Nanobody design against a Sel1 repeat family protein

The target was a Sel1 repeat family protein from Alphaproteobacteria, possibly a single domain of it: MGERIDTFVNDCQTKAEKGVAESQYDRGLLYSIGKGVPRDYVAAHKWFNLAAMCGMPEARDLRAELAGQMTKEDVAEAVRQARAWLATDLVCPVESGPSPELGLAHF

Starting nanobody, numbered sequentially along the chain: EVQLVESGGGLVQPGGSLRLSCVGSGRISRKKAMGWYRQAPGQEPEFLARITPLENTKYADSVKGRFTISRDLAKSTVYLQMDYLKPEDTAVYYCNAESFRNGAEAWGQGTQVTVSS

Modelled complex:
């Protein structure tokens, strides 16, 4: 367990849960490759969905690539979980603010 | 604009190994497929290997089993590990970034690899 990867994973998880789109994207990558966390394509797909909605459209491309590696059952589950998530609270809470590169509120 | 910088080239004896690095700006290796190509004088560029952001890999038949592409996610760096090098591997090695739809979007300046006694 390297200190550098563990620090990256922990920081990424904290920021992703606060709505930082780039960290949501990175969390999707970590779950998709199983680095620092067990591989979980359903979780990865969900986090790419959140990142795309919160200002990181590149996540749509990764979601599509990931779906090509998933079973049809897993894709259906990931879609169902993403829809359930979107039906709840705000998808992009701004408590941590916009991502540094998005910065729309402070132009 | 994406900037890519290759490093790790040099002179090596036949049978030796080298590891090339490619560092891209803007966290490009997290967002786009990254590839390695080489070009010897008077020849067309040759595809060697490609890695996607999800770490799916593809290799040219000519290097399969000897070359390995990999990535350090935290450092935004892509590597090409080259083992069992032959004089025929002598070339300038380039990394590139590719979109899923439009092919190569950026190229590095290249790093020379020379395999000679």
């Amino acid at each position: 367990m390297g200190e550098r990867i563990d620090t990256f994973v922990n920081d990424c998880q904290t920021k992703a849960e606060k709505g930082v789109a780039e960290s949501q994207y990175d969390r999707g990558l970590l779950y998709s490759i199983g680095k620092g966390v067990p591989r979980d394509y359903v979780a990865a797909h969900k986090w790419f969905n959140l990142a795309a909605m919160c200002g990181m459209p590149e996540a749509r491309d990764l979601r599509a690539e990931l779906a090509g590696q998933m079973t049809k059952e897993d894709v259906a589950e990931a879609v169902r979980q993403a829809r359930a998530w979107l039906a709840t609270d705000l998808v992009c809470p701004v408590e941590s603010g916009p991502s540094p590169e998005l910065g729309l509120a402070h132009f | 604009e994406v900037q890519l910088v290759e490093s790790g080239g040099g002179l090596v004896q036949p049978g030796g190994s080298l590891r090339l690095s490619c560092v891209g700006s803007g966290r490009i290796s997290r967002k786009k497929a990254m590839g390695w190509y080489r070009q010897a004088p008077g020849q067309e560029p040759e595809f060697l290997a490609r890695i996607t952001p999800l770490e799916n890999t593809k290799y040219a038949d000519s290097v399969k089993g000897r070359f390995t592409i990999s990535r350090d996610l935290a450092k935004s760096t892509v590597y090409l590990q080259m083992d069992y090098l032959k004089p025929e591997d002598t070339a300038v090695y380039y990394c590139n970034a590719e979109s899923f739809r439009n092919g190569a979007e950026a190229w590095g300046q290249g790093t020379q690899v020379t395999v000679s006694s």

All structures and outcomes here were computed, and no binding was measured.

The mutant K31E/P53I/F100Y was a poorer predicted binder than the starting design, which remained the baseline. In that design Lys31 (CDR1) lay against target Met56, Pro53 (CDR2) against target Leu62, and Phe100 (CDR3) against target Asp61. The mutant could not be placed reliably. Bringing a negative charge toward an acidic surface may have hurt, as may losing proline's rigidity.

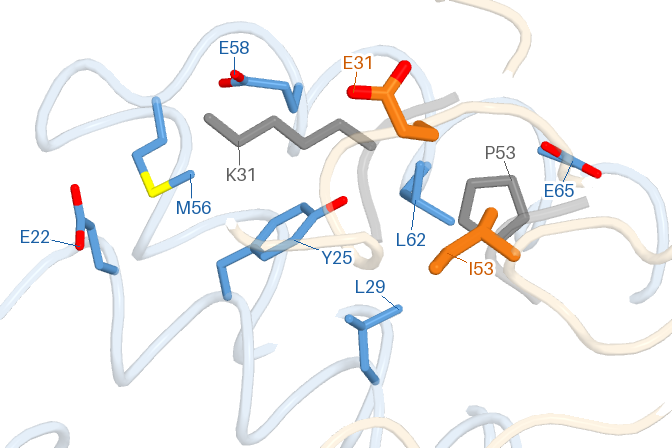
K31E and P53I near target Met56, Glu58 and Leu62, with old side chains gray, new ones orange and target residues blue. Dashes in these pictures mark polar contacts in a single prediction; the text follows the consensus of the predictions, so the two can differ.

K32R/L54I was predicted to strengthen binding and became the baseline. Leu54 in CDR2 had packed against target Phe48, Glu65 and Leu66. Ile54 kept these and added target Ser32 and Leu62, suggesting that its branching suited this largely hydrophobic patch. Neither lysine nor arginine at CDR1 position 32 made a steady contact. In CDR3, Phe100 reached target Glu58, while Arg101 gained a salt bridge to target Asp61 and a hydrogen bond to the backbone of target Pro57.

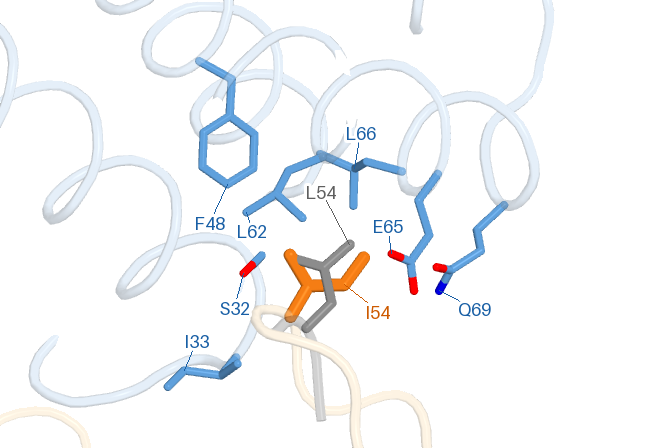
L54I among target Ser32, Phe48, Leu62, Glu65 and Leu66.

P53R/F100W was a much poorer predicted binder and was dropped. Pro53 had rested on target Leu62, and Phe100 on target Glu58 and Asp61. Both replacements were bulkier and may have crowded the interface, but the model found no convincing binding mode to show this.

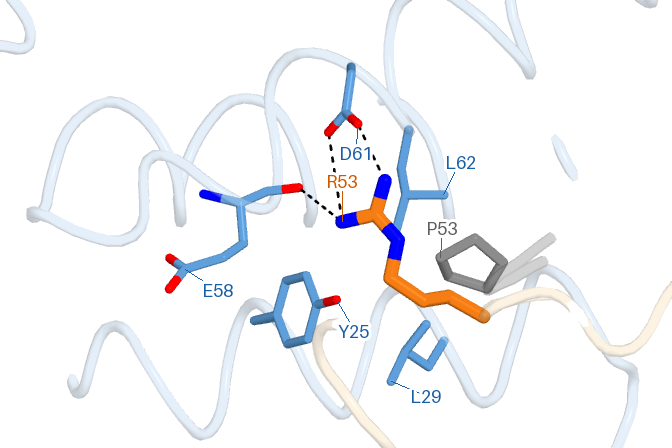
P53R near target Tyr25, Leu29 and Leu62.

R27H/F100S gave a better predicted binder, and both swaps were kept. Arg27 in CDR1 had formed a salt bridge with target Glu22, and Phe100 had lain against target Glu58 and Asp61. Neither new residue touched the target consistently. In CDR3, Asn102 gained a hydrogen bond to target Glu58, while Arg101 lost its bond to target Pro57. These mostly lost contacts did not explain the gain.

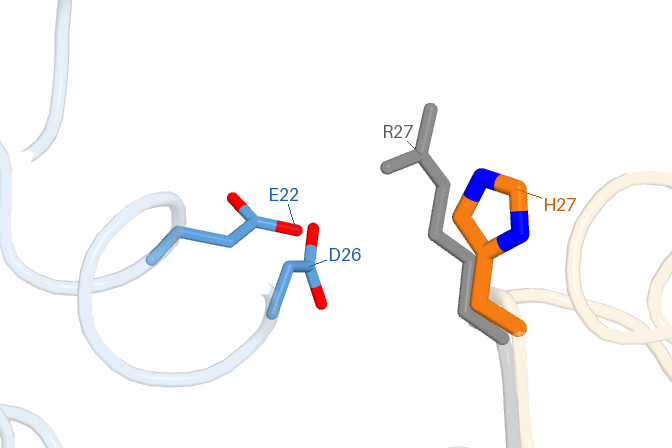
R27H beside target Glu22 and Asp26.

T52N/E55Y, both in CDR2, was predicted to weaken binding sharply. Asn52 kept the hydrogen bond that Thr52 made to target Glu65 but lost the packing against it. Tyr55 lay on target Ile33, as Glu55 had. Binder Asn56 lost a hydrogen bond to target Gln69, while framework Ala74 picked up target Phe8. The loop may have sat less snugly, and the baseline stayed.

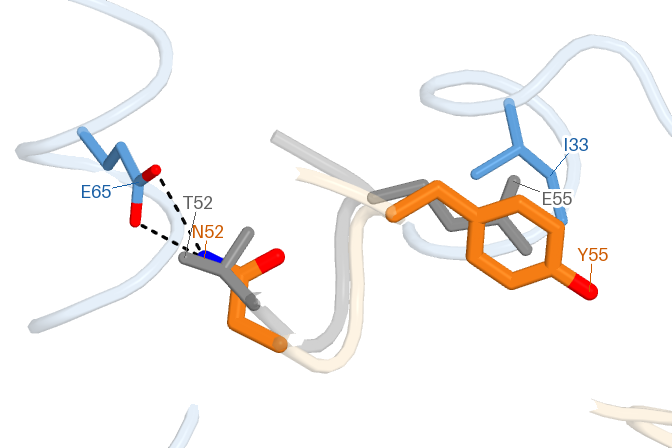
T52N and E55Y beside target Glu65 and Ile33.

E55Y/N56V also made a far poorer predicted binder, with no reliable placement. Binder Asn56 had hydrogen-bonded to target Glu65 and Gln69, which a valine side chain cannot do. The tyrosine replacing Glu55 beside target Ile33 was shared with the previous mutant, so it too was suspect.

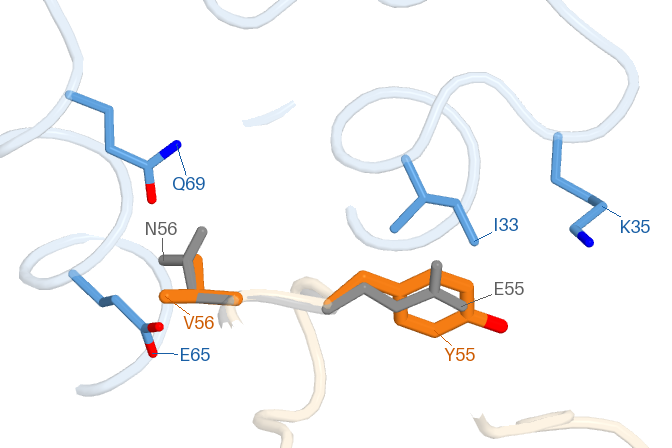
E55Y and N56V laid onto the baseline pose, near target Ile33, Glu65 and Gln69.

With K31S/T52Y, binding was predicted to weaken. Ser31 packed against target Tyr25 and Glu58, which Lys31 had only grazed, and binder Glu55 gained a salt bridge to target Lys35. However, Tyr52 lost threonine's hydrogen bond and packing with target Glu65. Binder Ile54 also left target Ser32 and Phe48, and Asn56 left target Gln69, suggesting that the large ring displaced CDR2.

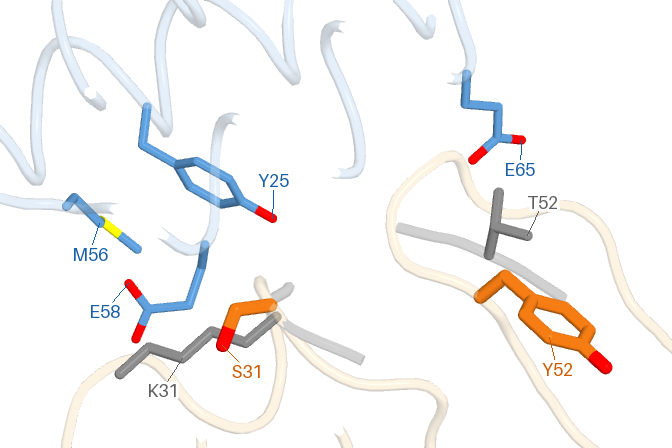
K31S and T52Y near target Tyr25, Glu58 and Glu65.

K31F/S99R/S100F was a better predicted binder and took over as the baseline. Unlike Ser100, the restored Phe100 packed against target Glu58, Asp61 and Leu62, a surface where a ring can cover both leucine and the carbon stems of acidic side chains. Phe31 and Arg99 (CDR3) made no steady contacts, and their share of the gain was unclear.

The nanobody also shifted on the target. Its Arg32 formed a salt bridge with target Glu65, and its Ser29 (CDR1) took over from Arg30 a backbone hydrogen bond to target Tyr25. Arg30 now packed on that tyrosine, leaving target Phe8 and Leu29.

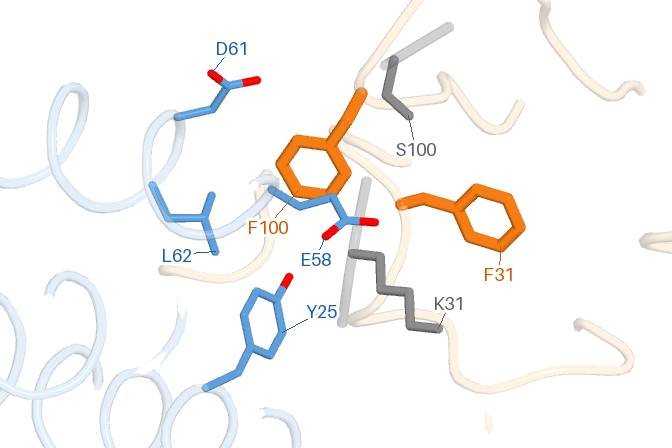
K31F and S100F with target Tyr25, Glu58, Asp61 and Leu62.

For R30T/F100L, the model predicted much weaker binding and could not settle on a pose. Threonine lacked the reach and charge with which Arg30 had packed on target Tyr25 and paired with target Asp26. Leucine offered no flat ring to lay across target Glu58, Asp61 and Leu62. Either loss could have mattered.

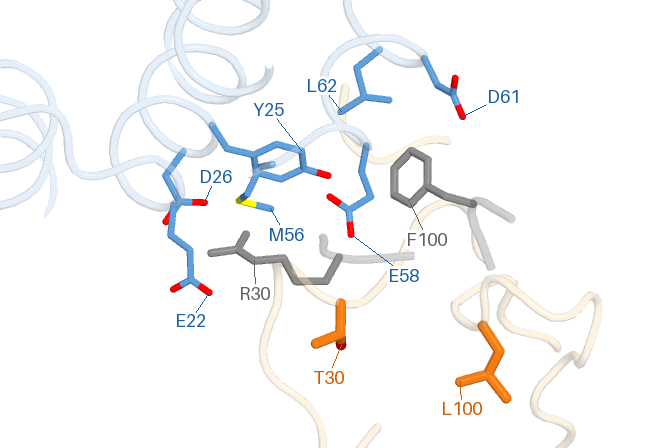
R30T and F100L laid onto the baseline pose, near target Tyr25, Asp26, Glu58, Asp61 and Leu62.

E55V/F100K was predicted to weaken binding greatly. Val55 still touched target Ile33, but Lys100 held none of phenylalanine's contacts, despite the acidic residues nearby. Binder Arg32 also lost its salt bridge to target Glu65. New contacts from Arg30 to target Glu22 and from framework Leu73 to target Ile33 apparently did not compensate.

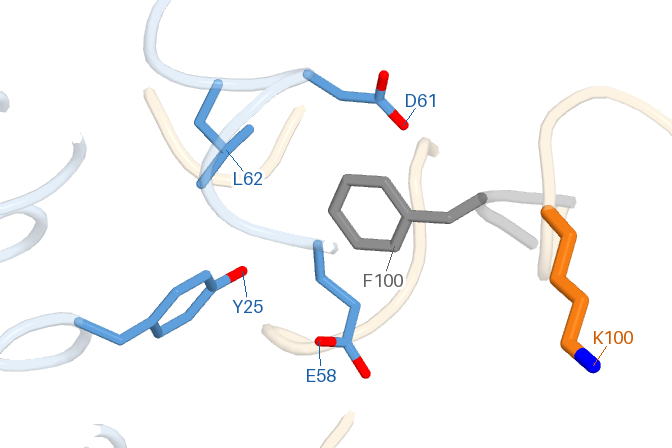
F100K near target Glu58, Asp61 and Leu62.

P53M/N56H was a far poorer predicted binder. Met53 still packed on target Leu62. His56 preserved asparagine's hydrogen bonds to target Glu65 and Gln69 and added packing on both, and binder Arg30 gained a salt bridge to target Glu22. The contacts did not account for the drop; perhaps CDR2 needed proline to hold its shape.

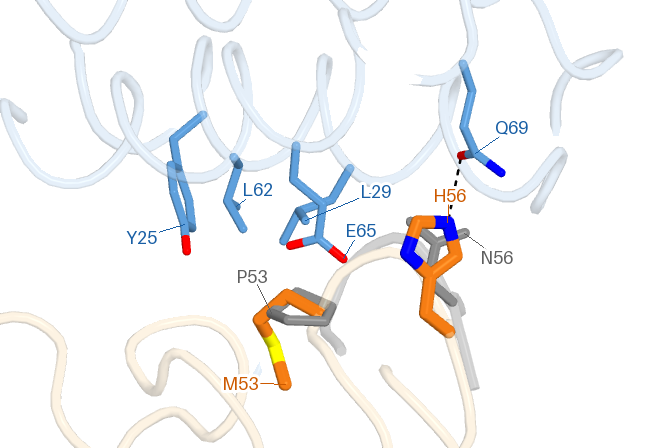
P53M and N56H beside target Leu62, Glu65 and Gln69.

R30L/I54Y/N56G was predicted to weaken binding severely, and its position on the target was uncertain. The swaps removed the charge that paired with target Asp26 and the amide that bonded to target Glu65 and Gln69. They also put a large ring where Ile54 had fitted against target Ser32, Phe48, Glu65 and Leu66. No single swap could be blamed.

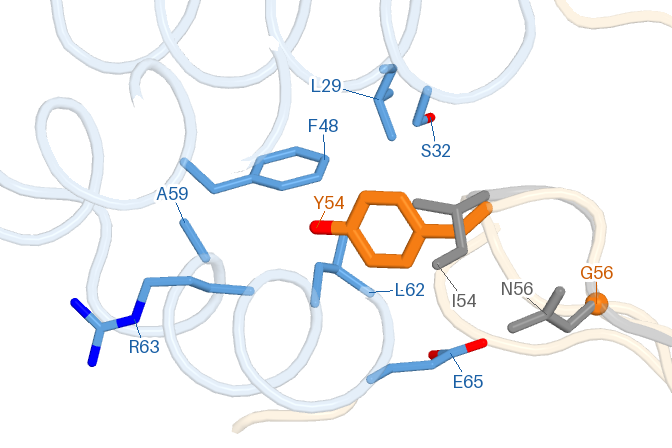
I54Y and N56G laid onto the baseline pose, near target Ser32, Phe48, Leu62 and Glu65.

R32K/P53A/I54L, which reverted two earlier swaps, was a much poorer predicted binder. Lys32 lacked arginine's salt bridge to target Glu65. Leu54 gained target Leu62 but lost target Ser32 and Leu66, while Ala53 stayed on Leu62. Binder Thr52 let go of target Glu65, and Asn56 of target Gln69, though binder Ser29 gained a hydrogen bond to target Asp26. This fitted a preference for Arg32 and Ile54, but the proline swap clouded the comparison.

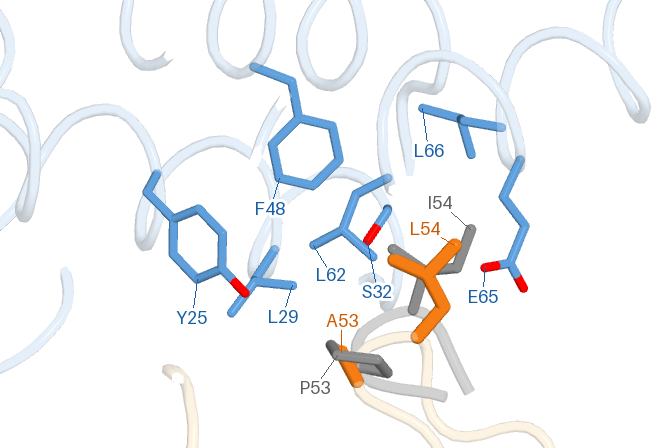
P53A and I54L near target Ser32, Phe48, Leu62 and Leu66.

S29R/N56F came out as a poorer predicted binder. Arg29 kept serine's backbone hydrogen bond to target Tyr25, packed on target Asp26 and Leu29, and formed a salt bridge with Asp26. Phe56 lay against target Glu65 and Gln69 but could not make asparagine's hydrogen bonds, a loss that may have outweighed the CDR1 gains.

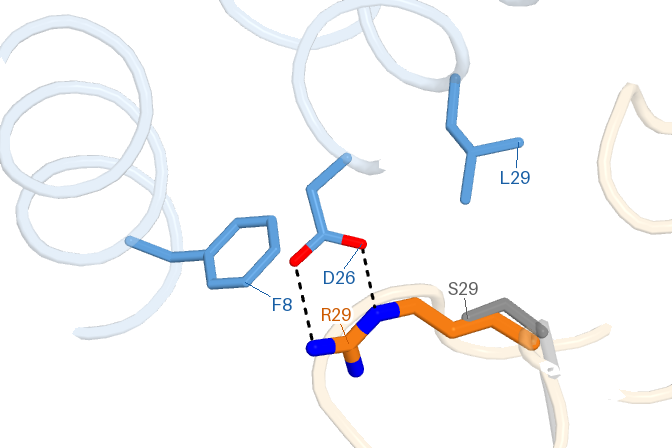
S29R near target Phe8, Asp26 and Leu29.

S29P/N56G/F100V was predicted to weaken binding drastically and yielded no dependable complex. Proline may have distorted the backbone where binder Ser29 bonded to target Tyr25. Glycine had no side chain for target Glu65 and Gln69, and valine was probably too short to span target Glu58, Asp61 and Leu62.

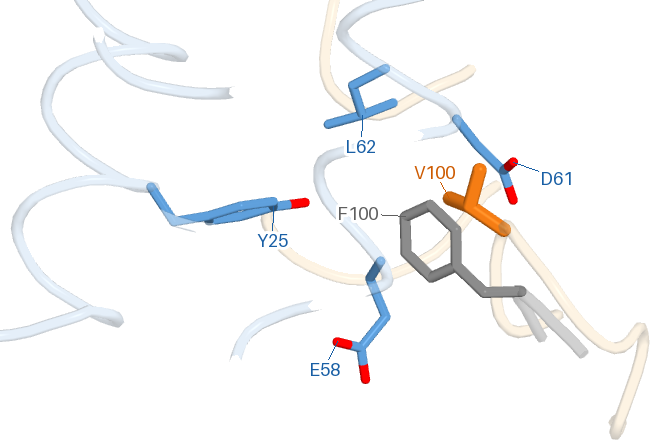
F100V near target Glu58, Asp61 and Leu62.

R30Q/R32Y was a far poorer predicted binder that the model could not dock with confidence. Arg30 had paired with target Asp26, and Arg32 with target Glu65. Neutral replacements could form neither salt bridge, which plausibly mattered on this acidic face.

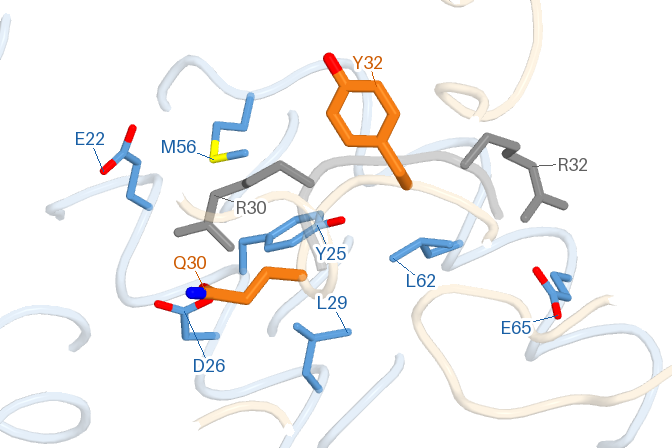
R30Q and R32Y laid onto the baseline pose, near target Tyr25, Asp26 and Glu65.

The best design overall carried R27H/K31F/K32R/L54I/S99R, with Phe100 restored. It was a far better predicted binder than the start, and its interface was modelled with confidence.

Final nanobody: EVQLVESGGGLVQPGGSLRLSCVGSGHISRFRAMGWYRQAPGQEPEFLARITPIENTKYADSVKGRFTISRDLAKSTVYLQMDYLKPEDTAVYYCNAERFRNGAEAWGQGTQVTVSS

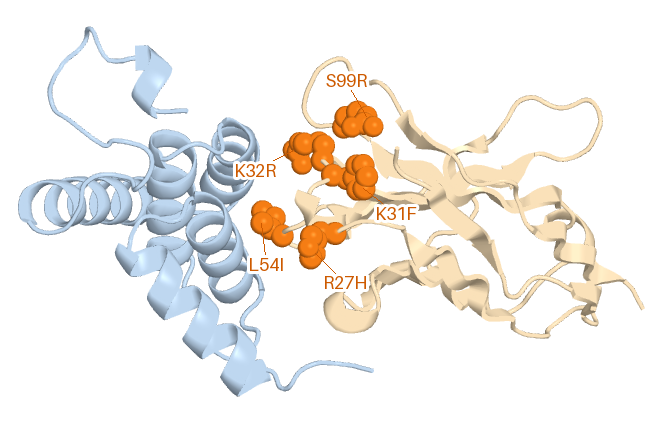
The final complex, with the target pale blue, the nanobody pale orange and side chains that differ from the start as orange spheres.

The predictions favored a binder that combined positive charge with compact packing on this acidic, helical face. In CDR1, that meant arginines at 30 and 32 for target Asp26 and Glu65, and a backbone hydrogen bond from Ser29 to target Tyr25. In CDR2, it meant small polar Thr52 and Asn56 bonding to target Glu65, with Asn56 also reaching Gln69. Pro53 sat on target Leu62, branched Ile54 against target Phe48 and Leu66, and Glu55 on target Ile33. In CDR3, phenylalanine at 100 covered target Glu58, Asp61 and Leu62, although serine had served in an earlier pose.

The predictions argued against neutral residues at 30 and 32, tyrosine at 52 or 54, and replacing Pro53, Glu55 or Asn56, even when contacts survived or grew. Mutants with tyrosine, tryptophan, leucine, valine or lysine at 100 were all poorer predicted binders. Because every mutant combined swaps, these preferences at individual positions remained inferences.